The target is a ribosomal protein eL8/eL30/eS12/Gadd45 domain-containing protein from Clostridia.

Target sequence: MEIKNNTRLYGMLGFAMRAGRVIIGTEIVCSSMSRRGKDSPKLVLVSFTASAGTKKKVLTKSEFYHIDCIVIDIDSGELGRLLGKTYAPTVIAITDERFADEIKRAIGSDNQGGDQ

Starting binder sequence: MSERLKELKKKLLEDPEFREILKRQGISEENANELILDGFRVEKAMENGTPPIDLDQSPDELADIFIVAHLLAKRMPSGERIDDFIEEVEEELQ

Here is the predicted structure of the unmutated complex.
Amino acid sequence: MEIKNNTRLYGMLGFAMRAGRVIIGTEIVCSSMSRRGKDSPKLVLVSFTASAGTKKKVLTKSEFYHIDCIVIDIDSGELGRLLGKTYAPTVIAITDERFADEIKRAIGSDNQGGDQ
Amino acid sequence: MSERLKELKKKLLEDPEFREILKRQGISEENANELILDGFRVEKAMENGTPPIDLDQSPDELADIFIVAHLLAKRMPSGERIDDFIEEVEEELQ
């Protein structure tokens, strides 16, 4: 499968999972958005393969709680593989601000992590 | 050790975020090379899109190593090969 996203994003997601800084699943992510502190979502990522209803729910709730939410160009099957899962999650959250910042840079509105 | 690696390490040791990590991990400045090597290896793994599977640290320690990788990447000149830095640090640890 041809993927436009850089390999750096994939490495960051895998490492965030290894470091225990990822929440997986639409229901868990949404229920966690009202929490504060070190384990609360700092960045929500939604696979483009999520249903329109799931995307709308997650984006709307993220906006209400002032949590960054990005629809990513990674299908749920591949997202599951990157996270070491045998299932295909459509929604995850990064719970660490540092990981969240670096992941956002890798995704980038101008598409350049390390554009310095 | 090359002048570029010496300068990179000097700047890293002056970074308050790096110094905080040394404190959290109980690592002296003298013993920082292993942490720096781990940081380079994480950065290389992220560049290659592979998780760093050869690190056997706790989740909190891995999160700190990720920060070190970021601090290193921020200071690396463009065009430098990360493998060259890894080789140099490995030689110092022998």

All structures and binding effects described here came from computation rather than measurement.

The H70→L candidate was predicted to engage the target more strongly than the starting design, which served as the first reference. In binder helix 4, histidine had hydrogen-bonded to the target's E102. Leucine gave up that bond but still lay against E102, and the binder's F66 gained contact with the target's M12. Nonpolar packing seemed more useful here than the hydrogen bond, and this candidate became the reference.

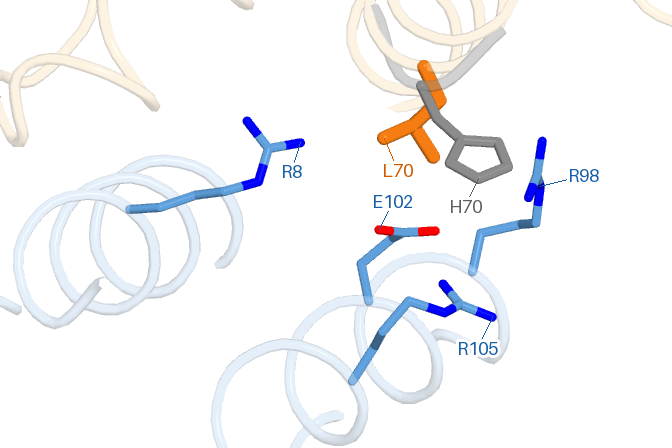
H70→L beside target R98 and E102, with the old side chain gray, the new one orange and target residues blue. The close-ups each come from a single predicted structure, whose polar contacts are dashed; only those that persist from model to model count as bonds in the text.

With L62→F in place, the binder appeared to match the reference in predicted binding. Both side chains reached from helix 4 to the target's F15, R18 and A19. Elsewhere, the binder's A45 and Q57 gained contacts while V42, E43 and M46 lost some. The larger ring apparently rearranged the interface without net benefit, so leucine stayed.

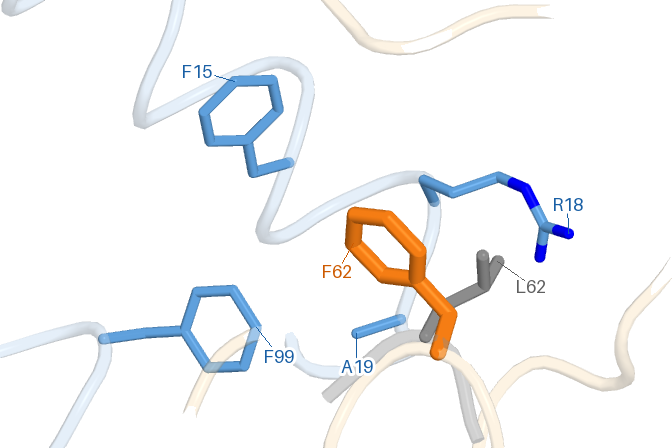
L62→F with target F15, R18 and A19.

Carrying P52→R, the binder was about unchanged in predicted binding. This loop proline had rested on the target's F15 and made a backbone hydrogen bond to R18, whereas arginine found no lasting partner. The binder's L70 gained contact with target R98, although M46 lost R8. The contacts did not clearly explain the tolerance, and the edit was not kept.

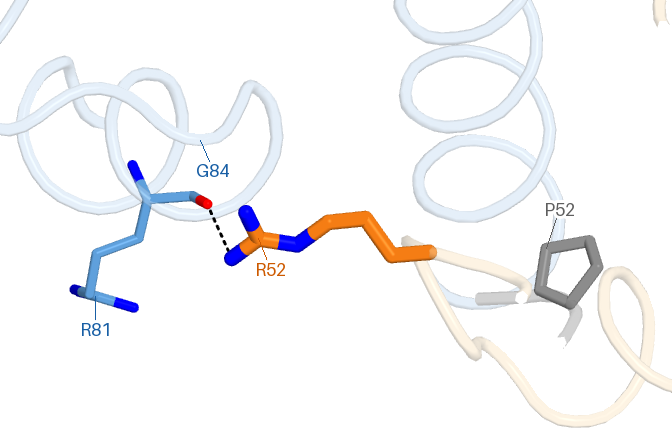
P52→R with target R81 and G84, the old binder laid onto the new pose.

The A63→D candidate was predicted to engage the target far less strongly than the reference did. The helix 4 alanine had grazed the target's A19, R21 and F99, and with aspartate the binder could not be placed reliably. A charged group probably fitted poorly in this tight, partly nonpolar space, even with an arginine nearby. Alanine was retained.

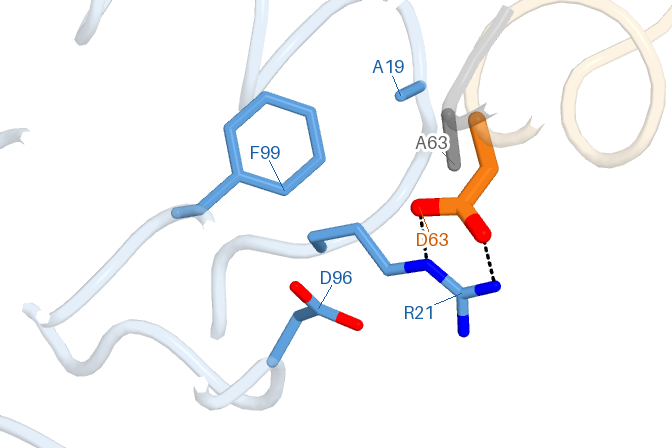
A63→D with target A19, R21, D96 and F99.

With F66→Y in place, the binder was expected to underperform the reference by a wide margin. From helix 4, phenylalanine had contacted the target's M12, F15, F99 and E102, while the tyrosine version had no dependable docking arrangement. The added hydroxyl may have been too bulky or too polar for this largely hydrophobic pocket. The edit was dropped.

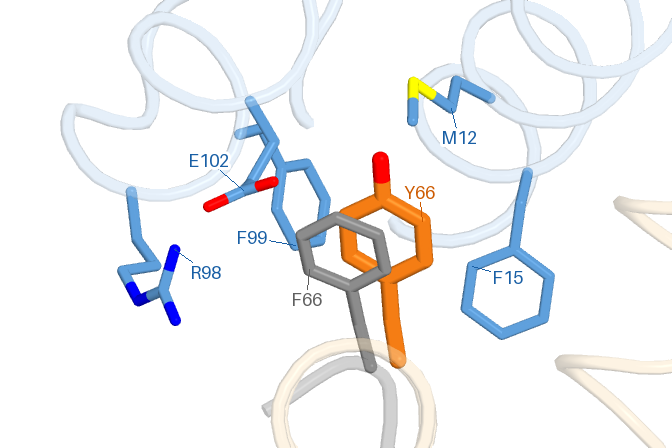
F66→Y with target M12, F15, F99 and E102.

Carrying K74→E, the binder was improved in predicted binding. The helix 4 lysine had made no sustained contact with the target, and glutamate came just within reach of the target's R98. With so light a contact, the likely benefit was the exchange of a positive charge for a negative one near that arginine. This became the reference, although the binder's M46 lost contact with target R8.

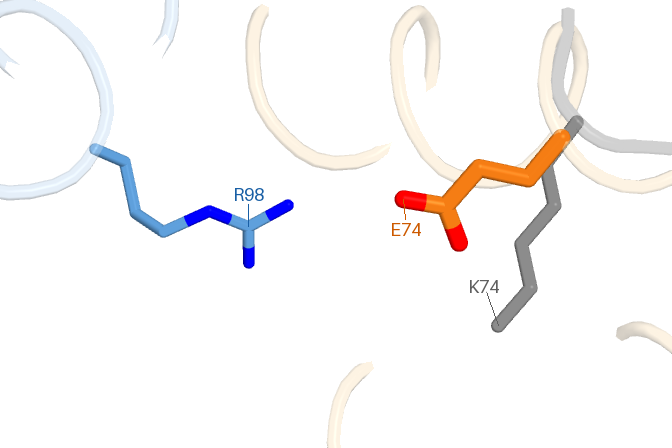
K74→E with target R98.

The F66→I + E87→K candidate was predicted to engage the target more strongly than the reference did. Isoleucine kept the contacts with the target's M12, F15 and F99 but no longer reached R98 or E102. Position 87, in binder helix 5, had no regular target partner before or after. The binder's A45 and M46 gained contact with target F15, while L62 lost it, and P52 and L55 lost backbone hydrogen bonds to target R18. A smaller hydrophobic residue at 66 may have let helix 3 settle closer, but neither edit was tested alone. Both were carried forward.

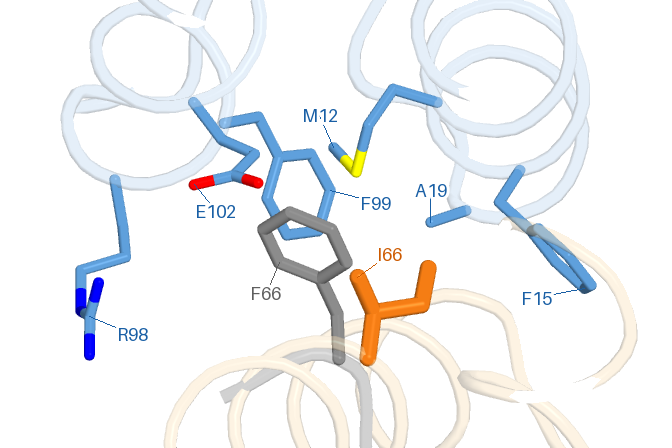
F66→I with target M12, F15 and F99.

With E47→R in place, the binder appeared to match the reference in modelled binding. The helix 3 glutamate had only brushed the target's T7 and R8. Arginine made a backbone hydrogen bond to T7 but put its positive charge close to R8. The two effects may have cancelled, and glutamate stayed.

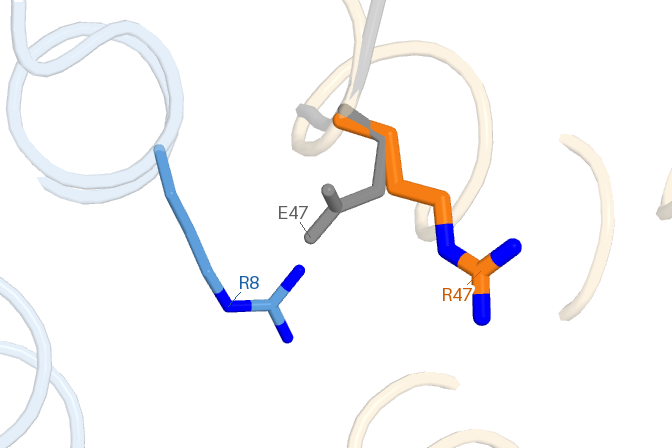
E47→R with target R8.

Carrying M46→I, the binder was improved in predicted binding over the reference. Methionine in helix 3 had covered the target's G11, M12 and F15, and isoleucine added R8. The binder's I53 and L62 also gained contact with F15, and E47 made a backbone hydrogen bond to target T7, though I66 lost M12. The compact, branched side chain probably sat better on the surface around the target's glycine. This candidate became the reference.

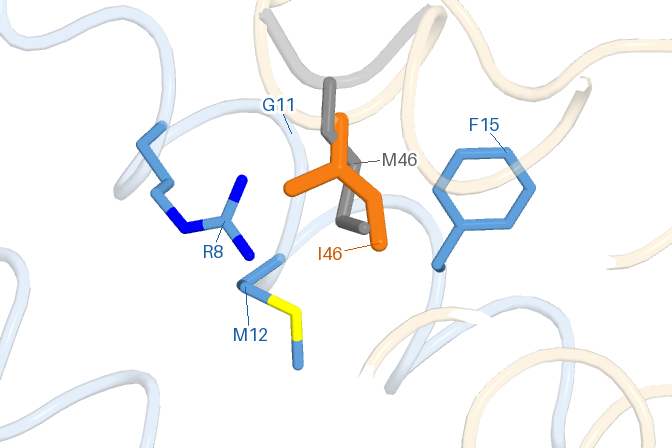
M46→I with target R8, G11, M12 and F15.

The A73→Y candidate was predicted to engage the target about as strongly as the reference did. Tyrosine in helix 4 lay against the target's R8, which alanine had hardly reached, while the binder's I53 lost contact with target F15. Extra bulk at this position seemed tolerated but unhelpful, and it was not adopted.

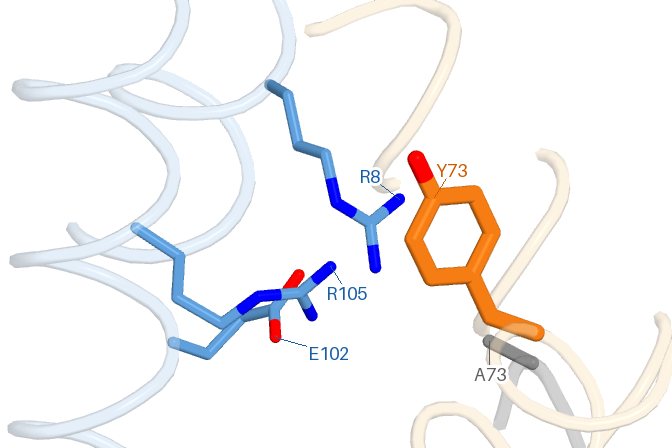
A73→Y with target R8, E102 and R105.

With A63→G in place, the binder was expected to underperform the reference. Alanine had by now settled against the target's R21, whereas glycine only skimmed A19, R21 and F99. The binder's I53 again lost target F15. Removing the methyl group probably left a gap and made helix 4 less stable. Together with the aspartate result, this suggested a need for a small nonpolar side chain, and alanine remained.

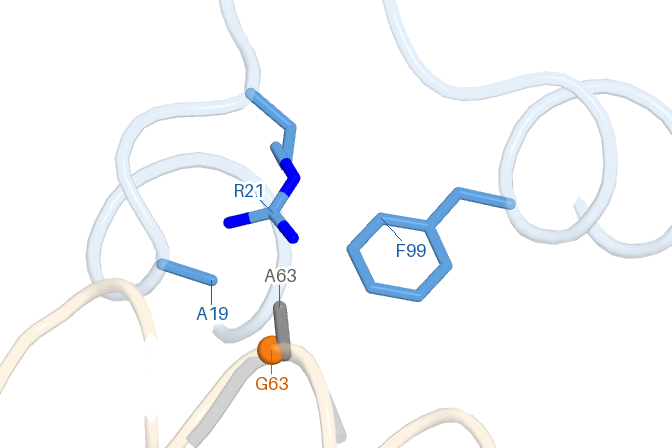
A63→G with target A19, R21 and F99.

Carrying V42→Q, the binder was severely impaired in predicted binding. Glutamine in helix 3 still touched the target's F15, as valine had. However, the binder's I53 and L62 both lost F15, and L62 also lost A19, with only a gain between binder I67 and target R98 in return. The longer, polar side chain likely disturbed the hydrophobic cluster around F15. Valine was kept.

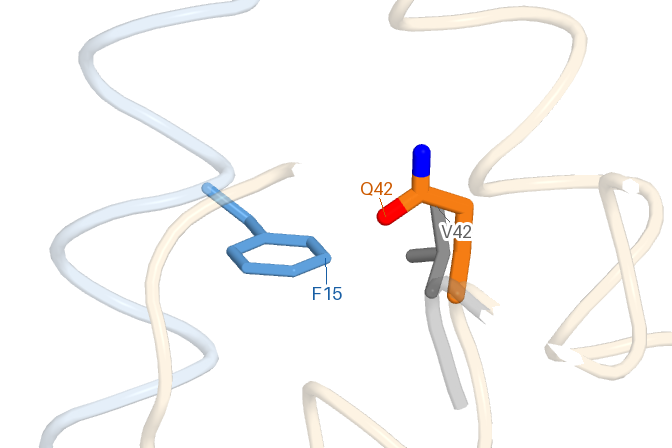
V42→Q with target F15.

The L62→Q candidate was predicted to engage the target much less strongly than the reference did. Glutamine hydrogen-bonded to the target's R18 but gave up leucine's packing against F15, R18 and A19, while the binder's A63 gained contact with target F99. Since phenylalanine had been tolerated, hydrophobic coverage seemed to matter more here than exact shape. The reference stood.

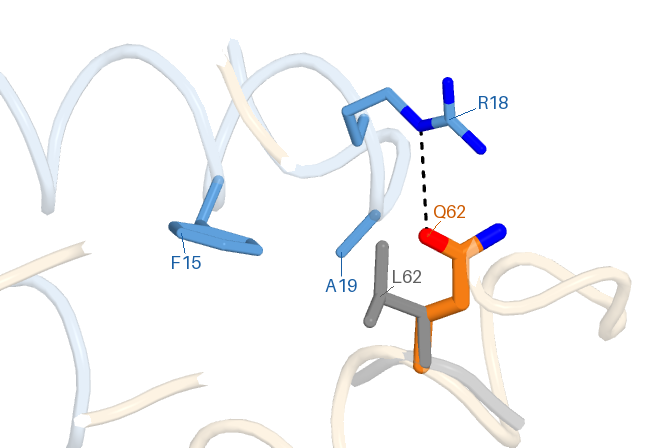
L62→Q with target F15, R18 and A19.

With I46→M + L70→H in place, the binder was expected to underperform the reference substantially. Both edits restored starting residues. Methionine lost isoleucine's contact with the target's R8, and the binder's E47 lost a salt bridge to that residue. Histidine hydrogen-bonded to the target's R98 and E102 but gave up leucine's packing against M12 and E102. The loss could not be divided between the edits, but it agreed with the earlier separate gains from I46 and L70, which both stayed.

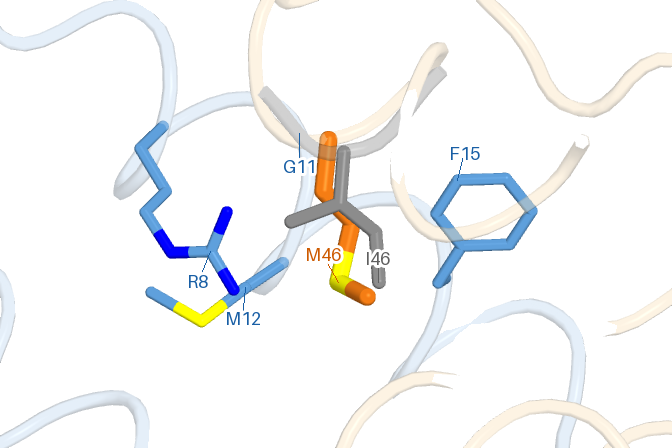
I46→M with target R8, G11, M12 and F15.

Carrying I53→G, the binder was improved in predicted binding. The loop isoleucine had touched the target's F15 and made a backbone hydrogen bond to R18, while glycine had no persistent target contact. The contacts therefore did not explain the gain, although glycine may have allowed a less strained loop. This candidate became the reference.

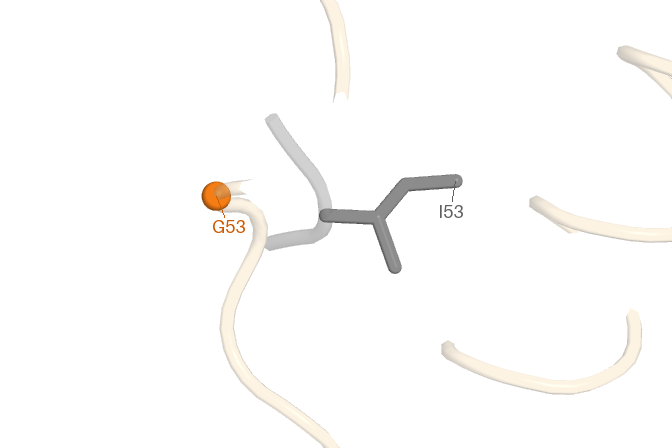
I53→G, with the old binder laid onto the new pose and no target residue close enough to draw.

The P52→L candidate was predicted to engage the target far less strongly than the reference did. Proline had lain across the target's G14, F15 and R18, but leucine touched only F15, and the binder's E74 lost a salt bridge to target R98. Because arginine had been tolerated earlier, proline may have become important only in this later background, perhaps by stiffening the loop beside G53. Proline was retained.

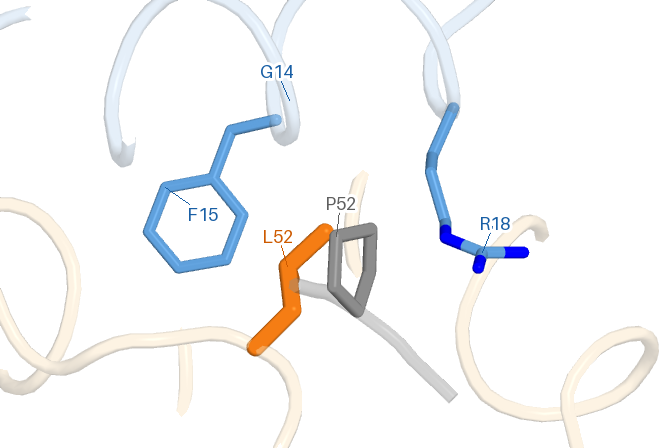
P52→L with target G14, F15 and R18.

The best design overall carried M46→I + I53→G + F66→I + H70→L + K74→E + E87→K. Its predicted binding was far better than that of the starting design, and its interface was modelled with confidence.

Final binder sequence: MSERLKELKKKLLEDPEFREILKRQGISEENANELILDGFRVEKAIENGTPPGDLDQSPDELADIIIVALLLAERMPSGERIDDFIKEVEEELQ

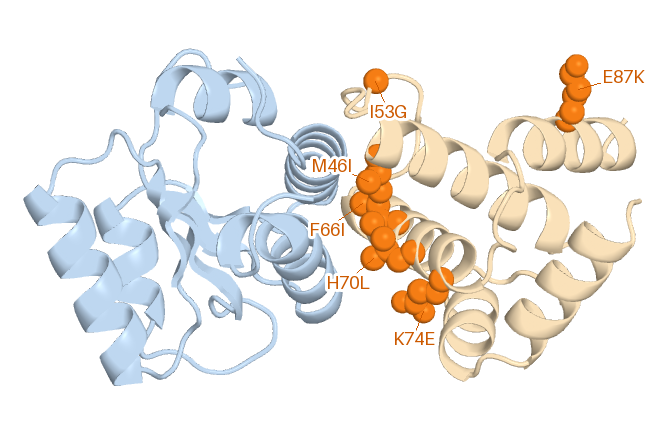
The final complex, with the target pale blue, the binder pale orange and side chains that differ from the start as orange spheres.

The predictions favored a hydrophobic cluster around the target's F15, built from the binder's V42, A45, I46, P52, L62 and I66 and extending to the target's M12, A19 and F99. On the binder, they preferred branched aliphatic residues at 42 and 46, leucine or phenylalanine at 62, alanine at 63 and leucine at 70. Position 66 worked with phenylalanine or isoleucine, the latter tested only alongside K87. The preferred loop paired P52 with G53, while the backbone of L55 and Q57 hydrogen-bonded to the target's R18.

Around this core, the favored design met the target's arginines with acidic residues: binder E17 and E74 with R98, E43 with R8, and D60 with R21. Of these, only position 74 was varied. The predictions argued most strongly against polar or charged substitutions at binder positions 42, 62, 63 and 66, against leucine at 52 in the final loop, and against trading nonpolar packing for side-chain hydrogen bonds at 62 or 70.